A tryptophan flanked by a proline and an alanine, in a loop near the C-terminus, is the most distinctive residue of this site on a CPCC family cysteine-rich protein from Rheinheimera. A glycine-rich loop and neighbouring strands complete the surface, which a 79-residue minibinder meets with two helices.

Target sequence: MHLACPCCGFNTIEHQMYGSYMLCPICDWEDDQVQLANPCSRGGANHYSLAEEQMKFGKRVDIGTQLYKGYTRNHYWRPLNESELSFYRAQSKVEPWANKGIIDAGNVYWVSNS

Starting binder: GVDEKELKELLIEEADIRIAMLQQMQRFEAVMQERAEKGVADEPFSPEEERKLKRIESNLKRLQKMLKEVLEKIEKVKQ

Structure prediction before any mutation:
């Protein structure tokens, strides 16, 4: 079972948990829990934030694409919206976020519950 | 005057940057430890290892610049 890449939504992460530093073979997102905890931060393994990389990738591959380069996309994956961006920007000013990793792969903000 | 909220926010940012730098240094050490455990510490890096190490180095340089900028802001606010 592969986890959905937080950046592109394709099931490329060959781990049971996020935070492995695995590079997504589709979008080159490096699986850095620090930047997953604060998706607007450039302070991690990736030069740009998760939010920035999601936007850039979305211009190359449409959100409706469900199969790409041999990988299927998680149907419930979505990029961050403006409300979420505002929340994470505000949260990062209240306390350090670098140790707030994503522990529960079944309940992450880039995969909507339906 | 000194804005206590601004100073607190900068100190939080400094802490986050320092933790991020430590994590990149730990990634570097993990690469070297894995090679030693496999008995290949004296061999050339593989292309994949070289790419990973170059990314770690680039990340540390960028984080060091970010840290310097935050420390300068902290010093200015404390004046």
């Amino acid at each position: 079972m592969h986890l959905a890449c937080p950046c592109c939504g394709f099931n490329t992460i060959e781990h049971q948990m996020y935070g492995s530093y695995m590079l997504c073979p589709i979008c080159d997102w490096e699986d850095d829990q620090v930047q997953l905890a604060n998706p607007c931060s450039r302070g991690g393994a990736n030069h740009y934030s998760l939010a920035e990389e999601q936007m850039k990738f979305g211009k190359r591959v449409d959100i409706g694409t469900q199969l790409y380069k041999g990988y299927t996309r998680n149907h419930y994956w979505r990029p961050l919206n403006e409300s979420e961006l505002s929340f994470y920007r505000a949260q990062s000013k209240v306390e350090p976020w670098a140790n707030k990793g994503i522990i529960d792969a079944g309940n992450v903000y880039w995969v909507s519950n339906s | 005057g000194v804005d206590e909220k601004e100073l607190k926010e900068l100190l939080i940012e400094e802490a986050d940057i320092r933790i991020a730098m430590l994590q990149q240094m730990q990634r570097f050490e993990a690469v070297m430890q894995e090679r030693a455990e496999k008995g290949v510490a004296d061999e050339p890096f593989s292309p994949e290892e070289e790419r990973k190490l170059k990314r770690i180095e680039s990340n540390l340089k960028r984080l060091q610049k970010m840290l310097k900028e935050v420390l300068e802001k902290i010093e200015k606010v404390k004046q």

The binder's first helix runs past target Lys93 to Ala98 and reaches Tyr21 and Glu30, while its second faces target Leu23, Glu30 and the loop from Arg42 to His47. All structures and changes in binding described here are predictions, not measurements. Each candidate is made from the current lead, the best design so far, and compared with it. Substitutions always refer to the binder.

## Candidate 1: Met66Gly

The Met66Gly variant has lower predicted affinity than the starting design. Binder Met66, in the second helix, only grazes target Arg42 and Gly43, and the variant cannot be placed reliably. Glycine removes the side chain and favors helices poorly, so the cost may lie in binder stability as well as contact.

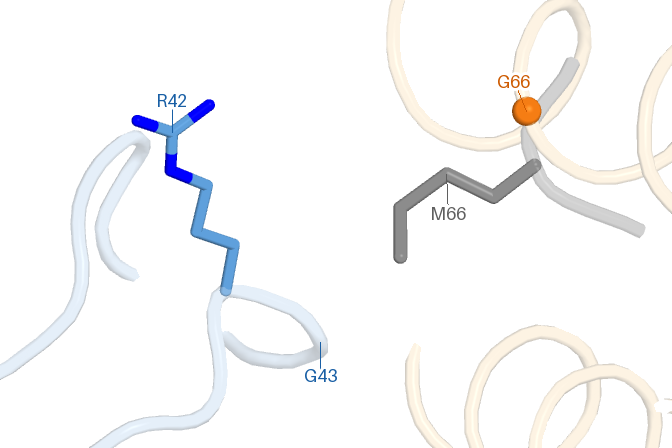
Met66Gly beside target Arg42 and Gly43, with the old side chain gray, the new one orange and target residues blue. Dashes in these pictures mark polar contacts in a single prediction; the text goes by what most predictions agree on, which may be fewer bonds.

## Candidate 2: Arg62Ile

With Arg62Ile, the modelled association deteriorates sharply. Binder Arg62, in the second helix, hydrogen-bonds to the backbone of target Arg42 and Gly44, and both bonds to and rests against His47. Isoleucine cannot make those bonds, and its branching near the backbone may also fit poorly, though no dependable pose is available to show this.

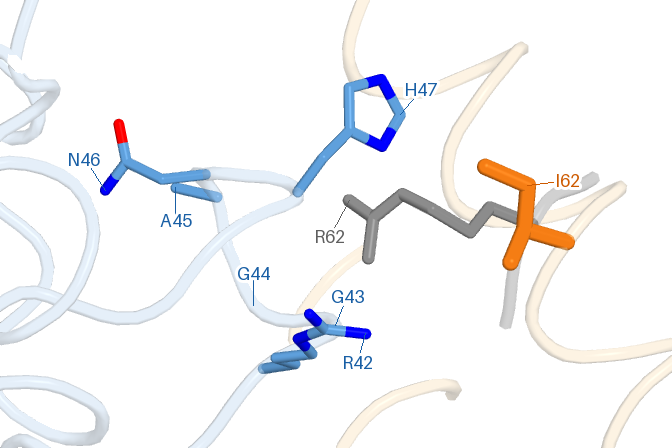
Arg62Ile and the target loop from Arg42 to His47.

## Candidate 3: Ile12Lys

If Ile12Lys is applied, binding is expected to go down. Binder Ile12, in the first helix, lies against target Val94, Glu95 and Pro96. The lysine variant has no trustworthy placement. A flexible, charged side chain probably covers the valine and proline less well than a compact hydrocarbon.

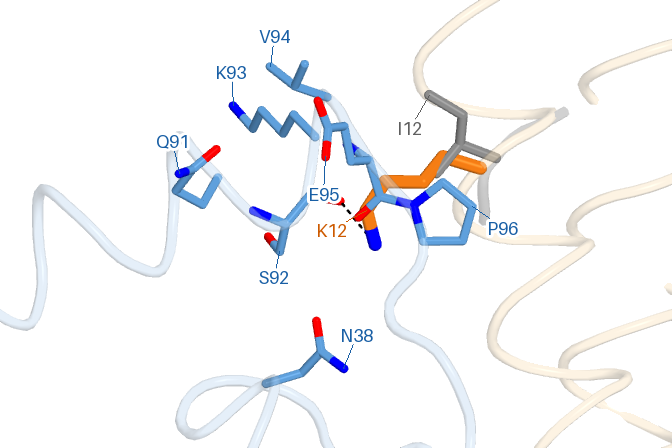
Ile12Lys near target Val94, Glu95 and Pro96.

## Candidate 4: Asn59Ser

Introducing Asn59Ser is predicted to improve binding, and this candidate becomes the current lead. Binder Asn59, in the second helix, presses against target Ala45 and hydrogen-bonds to its backbone. Serine keeps the bond without the packing, which suggests that a small hydroxyl reaches this loop with less crowding.

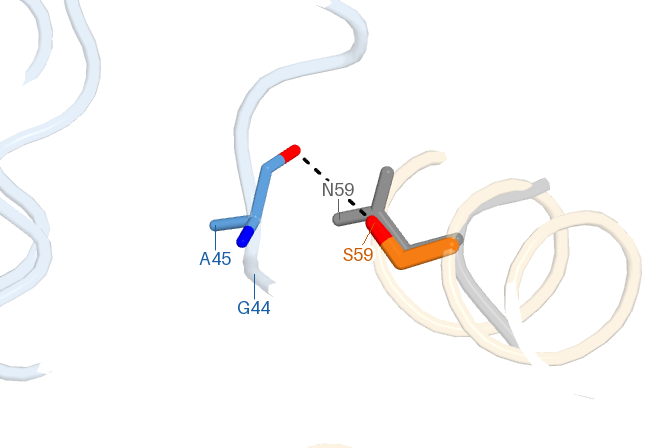
Asn59Ser beside target Gly44 and Ala45.

## Candidate 5: Arg55His

The Arg55His variant has much lower predicted affinity than the current lead. Binder Arg55, in the second helix, contacts target Leu23 and forms a salt bridge with Glu30. Histidine, shorter and mostly neutral, retains only the leucine contact, so the lost charge pair is the likely cause.

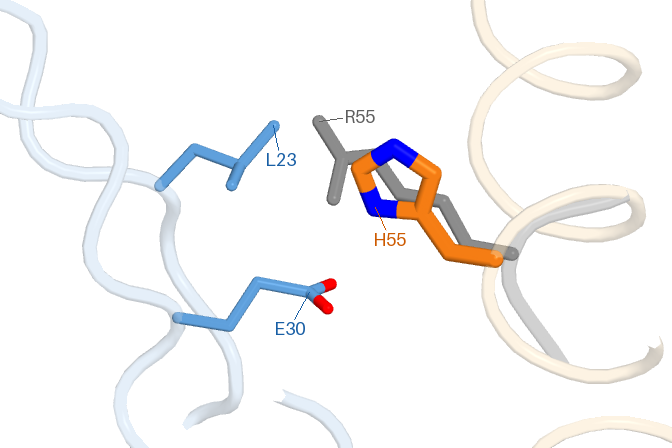
Arg55His with target Leu23 and Glu30.

## Candidate 6: Arg27Trp

With Arg27Trp, the computed association worsens greatly. Binder Arg27, in the first helix, leans on target Tyr21 and makes its own salt bridge with Glu30. The variant's position is uncertain, but a bulky, uncharged indole cannot pair with the glutamate, which plausibly outweighs any aromatic contact it might offer.

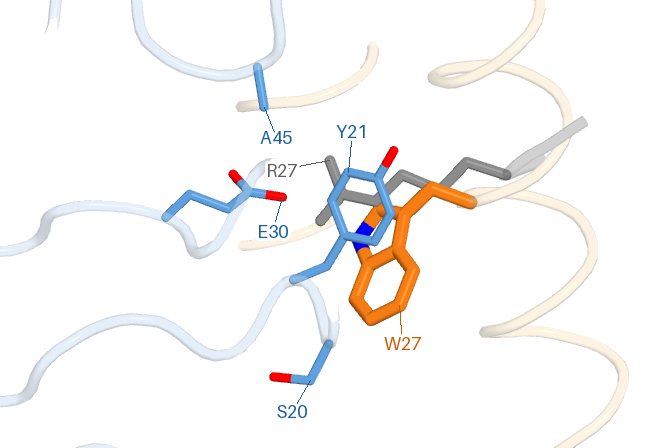
Arg27Trp near target Tyr21 and Glu30.

## Candidate 7: Asp16Ser, Ala20Arg, Gln24Arg, Arg55Phe

If Asp16Ser, Ala20Arg, Gln24Arg and Arg55Phe are applied together, binding is expected to fall steeply. No reliable complex emerges. In the first helix, serine shortens binder Asp16, which hydrogen-bonds to target Trp97, while long arginines replace residues that just brush the glycine-rich loop. Phenylalanine at binder position 55 cannot form the salt bridge with target Glu30. Any of these could contribute.

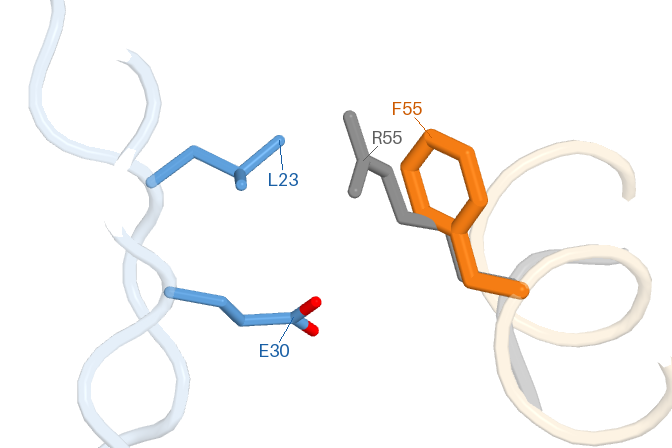
Arg55Phe near target Leu23 and Glu30, with the variant superimposed on the current lead's pose.

## Candidate 8: Ile12Glu, Arg27Tyr, Ser59Leu, Arg62Ser

Introducing Ile12Glu, Arg27Tyr, Ser59Leu and Arg62Ser is predicted to weaken binding greatly. The binding mode is unresolved. The set puts an acid beside target Glu95, removes a charge partner of Glu30, and replaces the side chains that hydrogen-bond to the glycine-rich loop. Their separate costs are unknown.

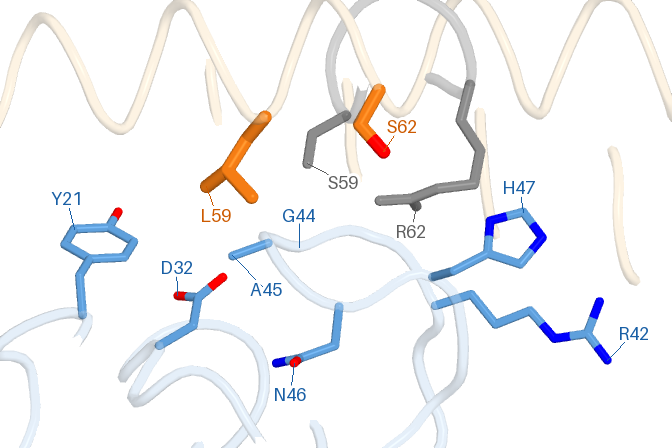
Arg62Ser and Ser59Leu near target Arg42, Gly44, Ala45, Asn46 and His47.

## Candidate 9: Gln24Ser

The Gln24Ser variant has far lower predicted affinity. Binder Gln24 lightly touches target Tyr21, Asp32, Gly44 and Ala45, whereas serine makes no lasting contact. Elsewhere, binder Arg51 gains a salt bridge with target Asp28, and binder Arg55 a hydrogen bond to target Asn46. These contacts do not explain so large a loss.

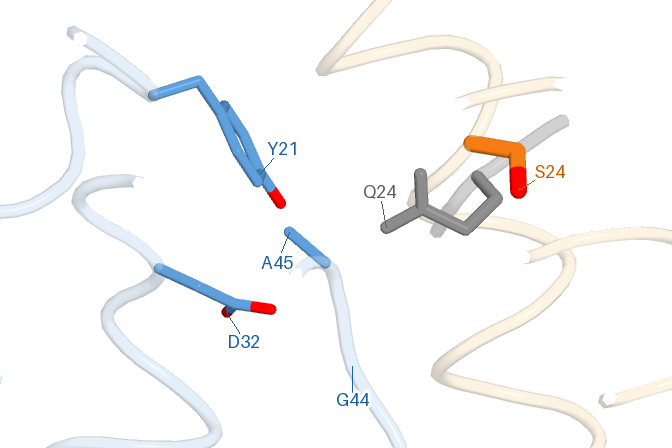
Gln24Ser among target Tyr21, Asp32, Gly44 and Ala45.

## Candidate 10: Asp16Phe

With Asp16Phe, the modelled association deteriorates. Binder Asp16 sits against target Pro96 and Trp97, hydrogen-bonding to the tryptophan's backbone and side chain. Phenylalanine spreads across target Val34, Ser41, Gly43, Trp97 and Ala98 but forms no hydrogen bonds. Broader packing apparently fails to compensate for leaving the loop's polar groups without a partner.

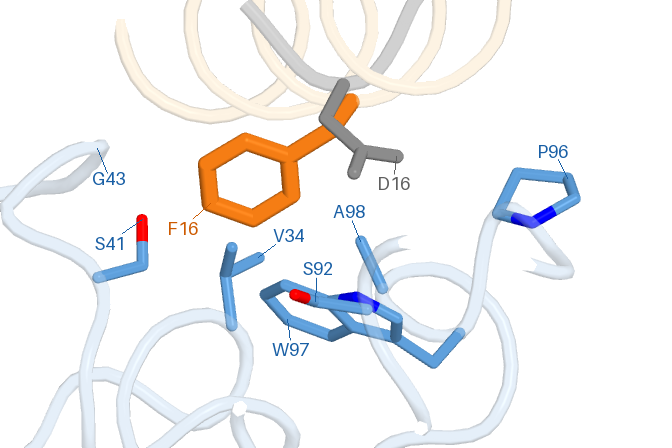
Asp16Phe with target Val34, Ser41, Gly43, Pro96, Trp97 and Ala98.

## Candidate 11: Arg62Leu

If Arg62Leu is applied, binding is expected to stay flat, and the current lead is retained. Leucine gives up the arginine's hydrogen bonds but lies against target Arg42 and His47. Binder Ser59 loses its bond to target Ala45, while binder Gln23 and Gln24 gain bonds to the backbone of target Ala98 and Gly44, respectively. The arginine's bonds thus seem replaceable, and isoleucine's poorer result may reflect its shape or lower helix propensity.

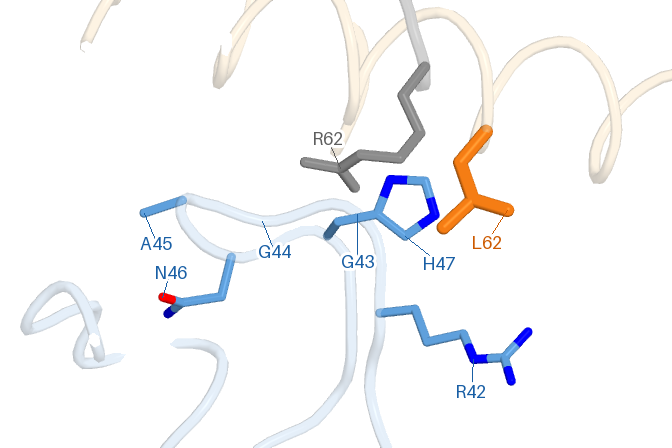
Arg62Leu and the target loop from Arg42 to His47.

## Candidate 12: Ile19Leu

Introducing Ile19Leu leaves predicted binding about the same, and it is not adopted. In the binder's first helix, either isomer rests against target Ala98, so this small nonpolar contact seems indifferent to where the side chain branches.

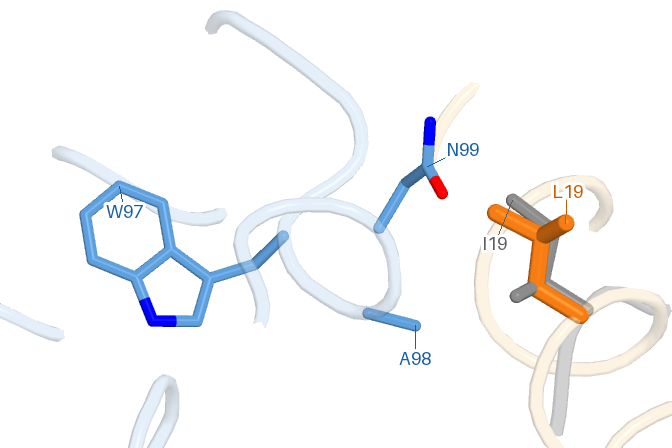
Ile19Leu beside target Trp97, Ala98 and Asn99.

## Candidate 13: Ile12Gln, Asp16Asn, Ile19Tyr, Gln23Gly

The variant combining Ile12Gln, Asp16Asn, Ile19Tyr and Gln23Gly has much lower predicted affinity. Binder Gln12 keeps the isoleucine's contacts and bonds to the backbone of target Val94. Binder Asn16 bonds to the backbone of target Trp97 and Ala98, and binder Tyr19 reaches target Asn99 as well as Ala98. Binder Gly23 trades faint side-chain contacts for a backbone hydrogen bond to target Tyr21. The contacts leave the decline unexplained, although a mid-helix glycine may be destabilizing.

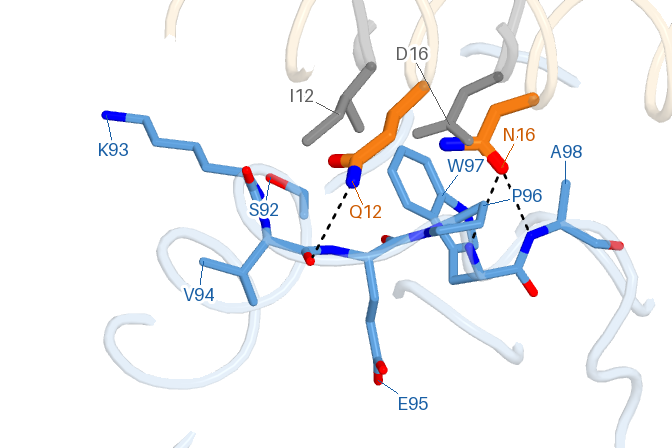
Ile12Gln and Asp16Asn along target Ser92 to Ala98.

## Candidate 14: Glu9Ala, Ile12Thr, Asp16Glu, Gln24Thr

With Glu9Ala, Ile12Thr, Asp16Glu and Gln24Thr, the computed association deteriorates severely. The variant cannot be positioned with confidence. All lie in the first helix, where they trim the side chains facing target Lys93, Val94 and Ala45 and lengthen the acid facing Trp97. A poorer fit along the helix is plausible, but no single substitution can be blamed.

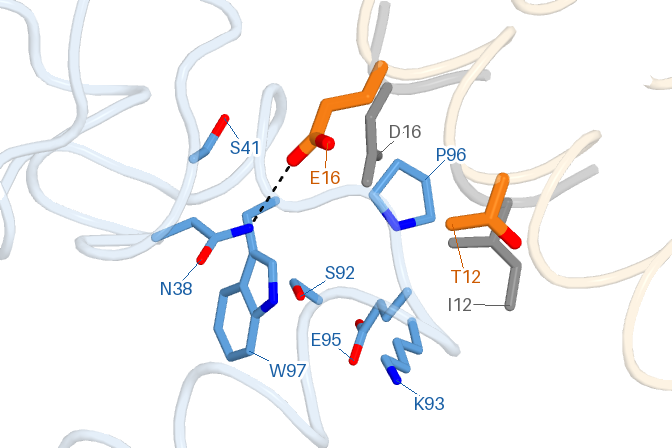
Asp16Glu and Ile12Thr near target Lys93, Glu95, Pro96 and Trp97.

## Candidate 15: Ile19Ala, Val40Arg, Lys54Arg, Ser59Asn

If Ile19Ala, Val40Arg, Lys54Arg and Ser59Asn are applied, binding is expected to drop sharply. Binder Ala19 scarcely reaches target Ala98, and the restored Asn59 touches target Ala45 without bonding to it. Binder Arg62 also loses a bond to the backbone of target Asn46. Binder positions 40, in a loop, and 54, in the second helix, make no persistent target contact before or after. Several small losses may be accumulating.

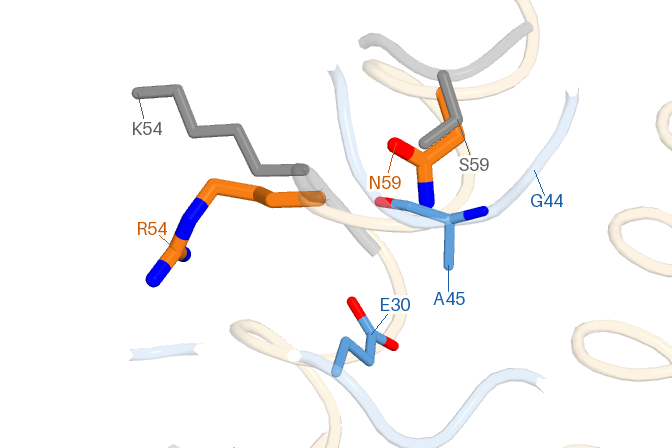
Ser59Asn and Lys54Arg with target Glu30, Gly44 and Ala45.

## Candidate 16: Asp16Asn

Introducing Asp16Asn alone is predicted to improve binding, making this the current lead. Asparagine gives up the aspartate's bond to the side chain of target Trp97, but lies against Trp97 and Ala98 and bonds to the backbone of both. A neutral amide can both donate and accept hydrogen bonds and is probably cheaper to bury than a carboxylate. Its presence in candidate 13 shows how a combination can hide a useful substitution.

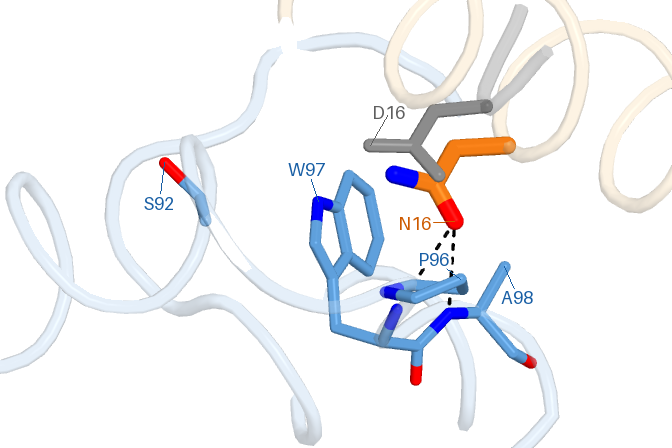
Asp16Asn beside target Pro96, Trp97 and Ala98.

## Candidate 17: Ile19Asp, Gln23Met, Arg27Met, Arg62Leu

The variant carrying Ile19Asp, Gln23Met, Arg27Met and Arg62Leu has far lower predicted affinity. It yields no convincing pose. The set places a charge against target Ala98 and removes a salt bridge to Glu30. Arg62Leu was tolerated alone in an earlier lead, but binder Gln23 then gained a hydrogen bond that the methionine side chain could not supply. The causes cannot be separated.

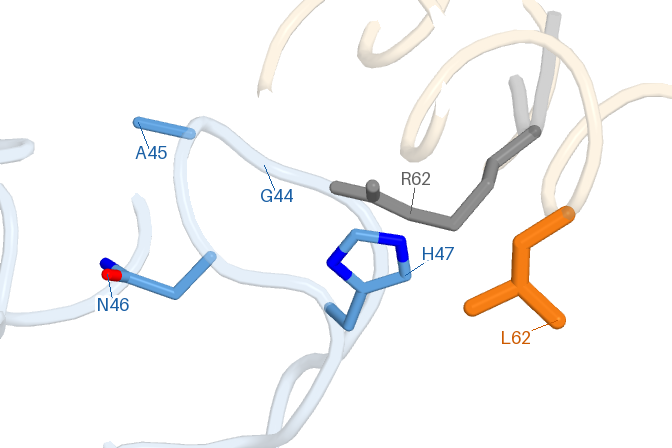
Arg62Leu near target Gly44, Ala45, Asn46 and His47.

## Candidate 18: Ile19Gln

With Ile19Gln, the modelled association holds, and the current lead is unchanged. Glutamine preserves the isoleucine's contacts with target Ala98 and Asn99, while binder Gln23 gains a bond to the backbone of target Ala98. Together with the leucine result, this suggests that moderate size matters more here than strict hydrophobicity.

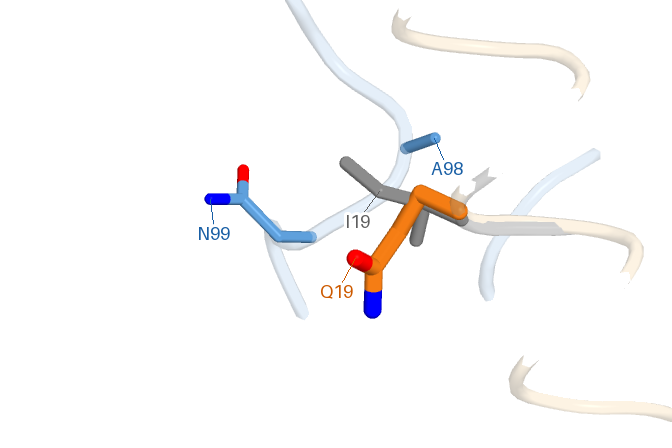
Ile19Gln beside target Ala98 and Asn99.

## Candidate 19: Ile17Leu, Ala20Ser, Glu37Asp, Lys73Glu

If Ile17Leu, Ala20Ser, Glu37Asp and Lys73Glu are applied, binding is expected to go up, and all are carried forward. Binder Ala20 only skims target Val34 and Gly43, whereas serine hydrogen-bonds to the Gly43 backbone. Binder Leu17 comes into slight contact with the same glycine. Binder positions 37 and 73, in the first and second helices, remain without stable target contacts. The new bond is an attractive explanation, but no variant isolates it.

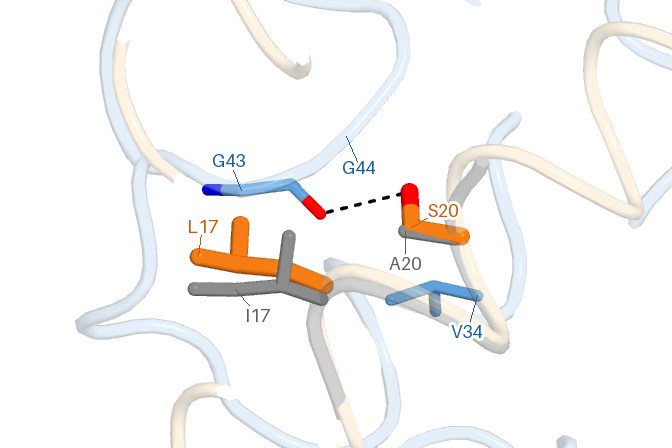
Ala20Ser and Ile17Leu near target Val34, Gly43 and Gly44.

## What the target asks of a binder

The best design overall is candidate 19, which carries Asp16Asn, Ile17Leu, Ala20Ser, Glu37Asp, Asn59Ser and Lys73Glu. Its interface is confidently modelled, and its predicted binding is far better than that of the starting design.

Final binder: GVDEKELKELLIEEANLRISMLQQMQRFEAVMQERADKGVADEPFSPEEERKLKRIESSLKRLQKMLKEVLEEIEKVKQ

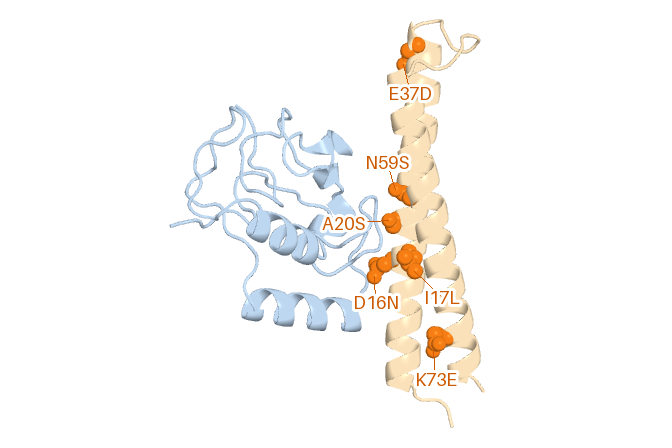
The whole final complex, with the target pale blue, the binder pale orange and side chains that differ from the start as orange spheres.

The predictions favor compact, neutral hydrogen-bonding side chains facing the target's loop backbone: binder Asn16 at target Trp97 and Ala98, binder Ser59 at target Ala45 and, less certainly, binder Ser20 at target Gly43. They also favor arginines at binder positions 27 and 55, which pair with target Glu30 while resting on Tyr21 and Leu23, respectively.

Nonpolar contact is supplied by binder Ile12 against target Val94 to Pro96, and by binder Leu63 and Met66 at the glycine-rich loop. Binder position 19 accepts isoleucine, leucine or glutamine. Position 62 takes arginine, which bonds along that loop's backbone, or leucine at no evident cost in the lead where it was tried alone.

On the binder, the predictions argue against lysine at 12, phenylalanine at 16, isoleucine at 62, and giving up either arginine beside target Glu30. They also discourage shortening binder Gln24 to serine or Met66 to glycine, however slight those residues' contacts first appear.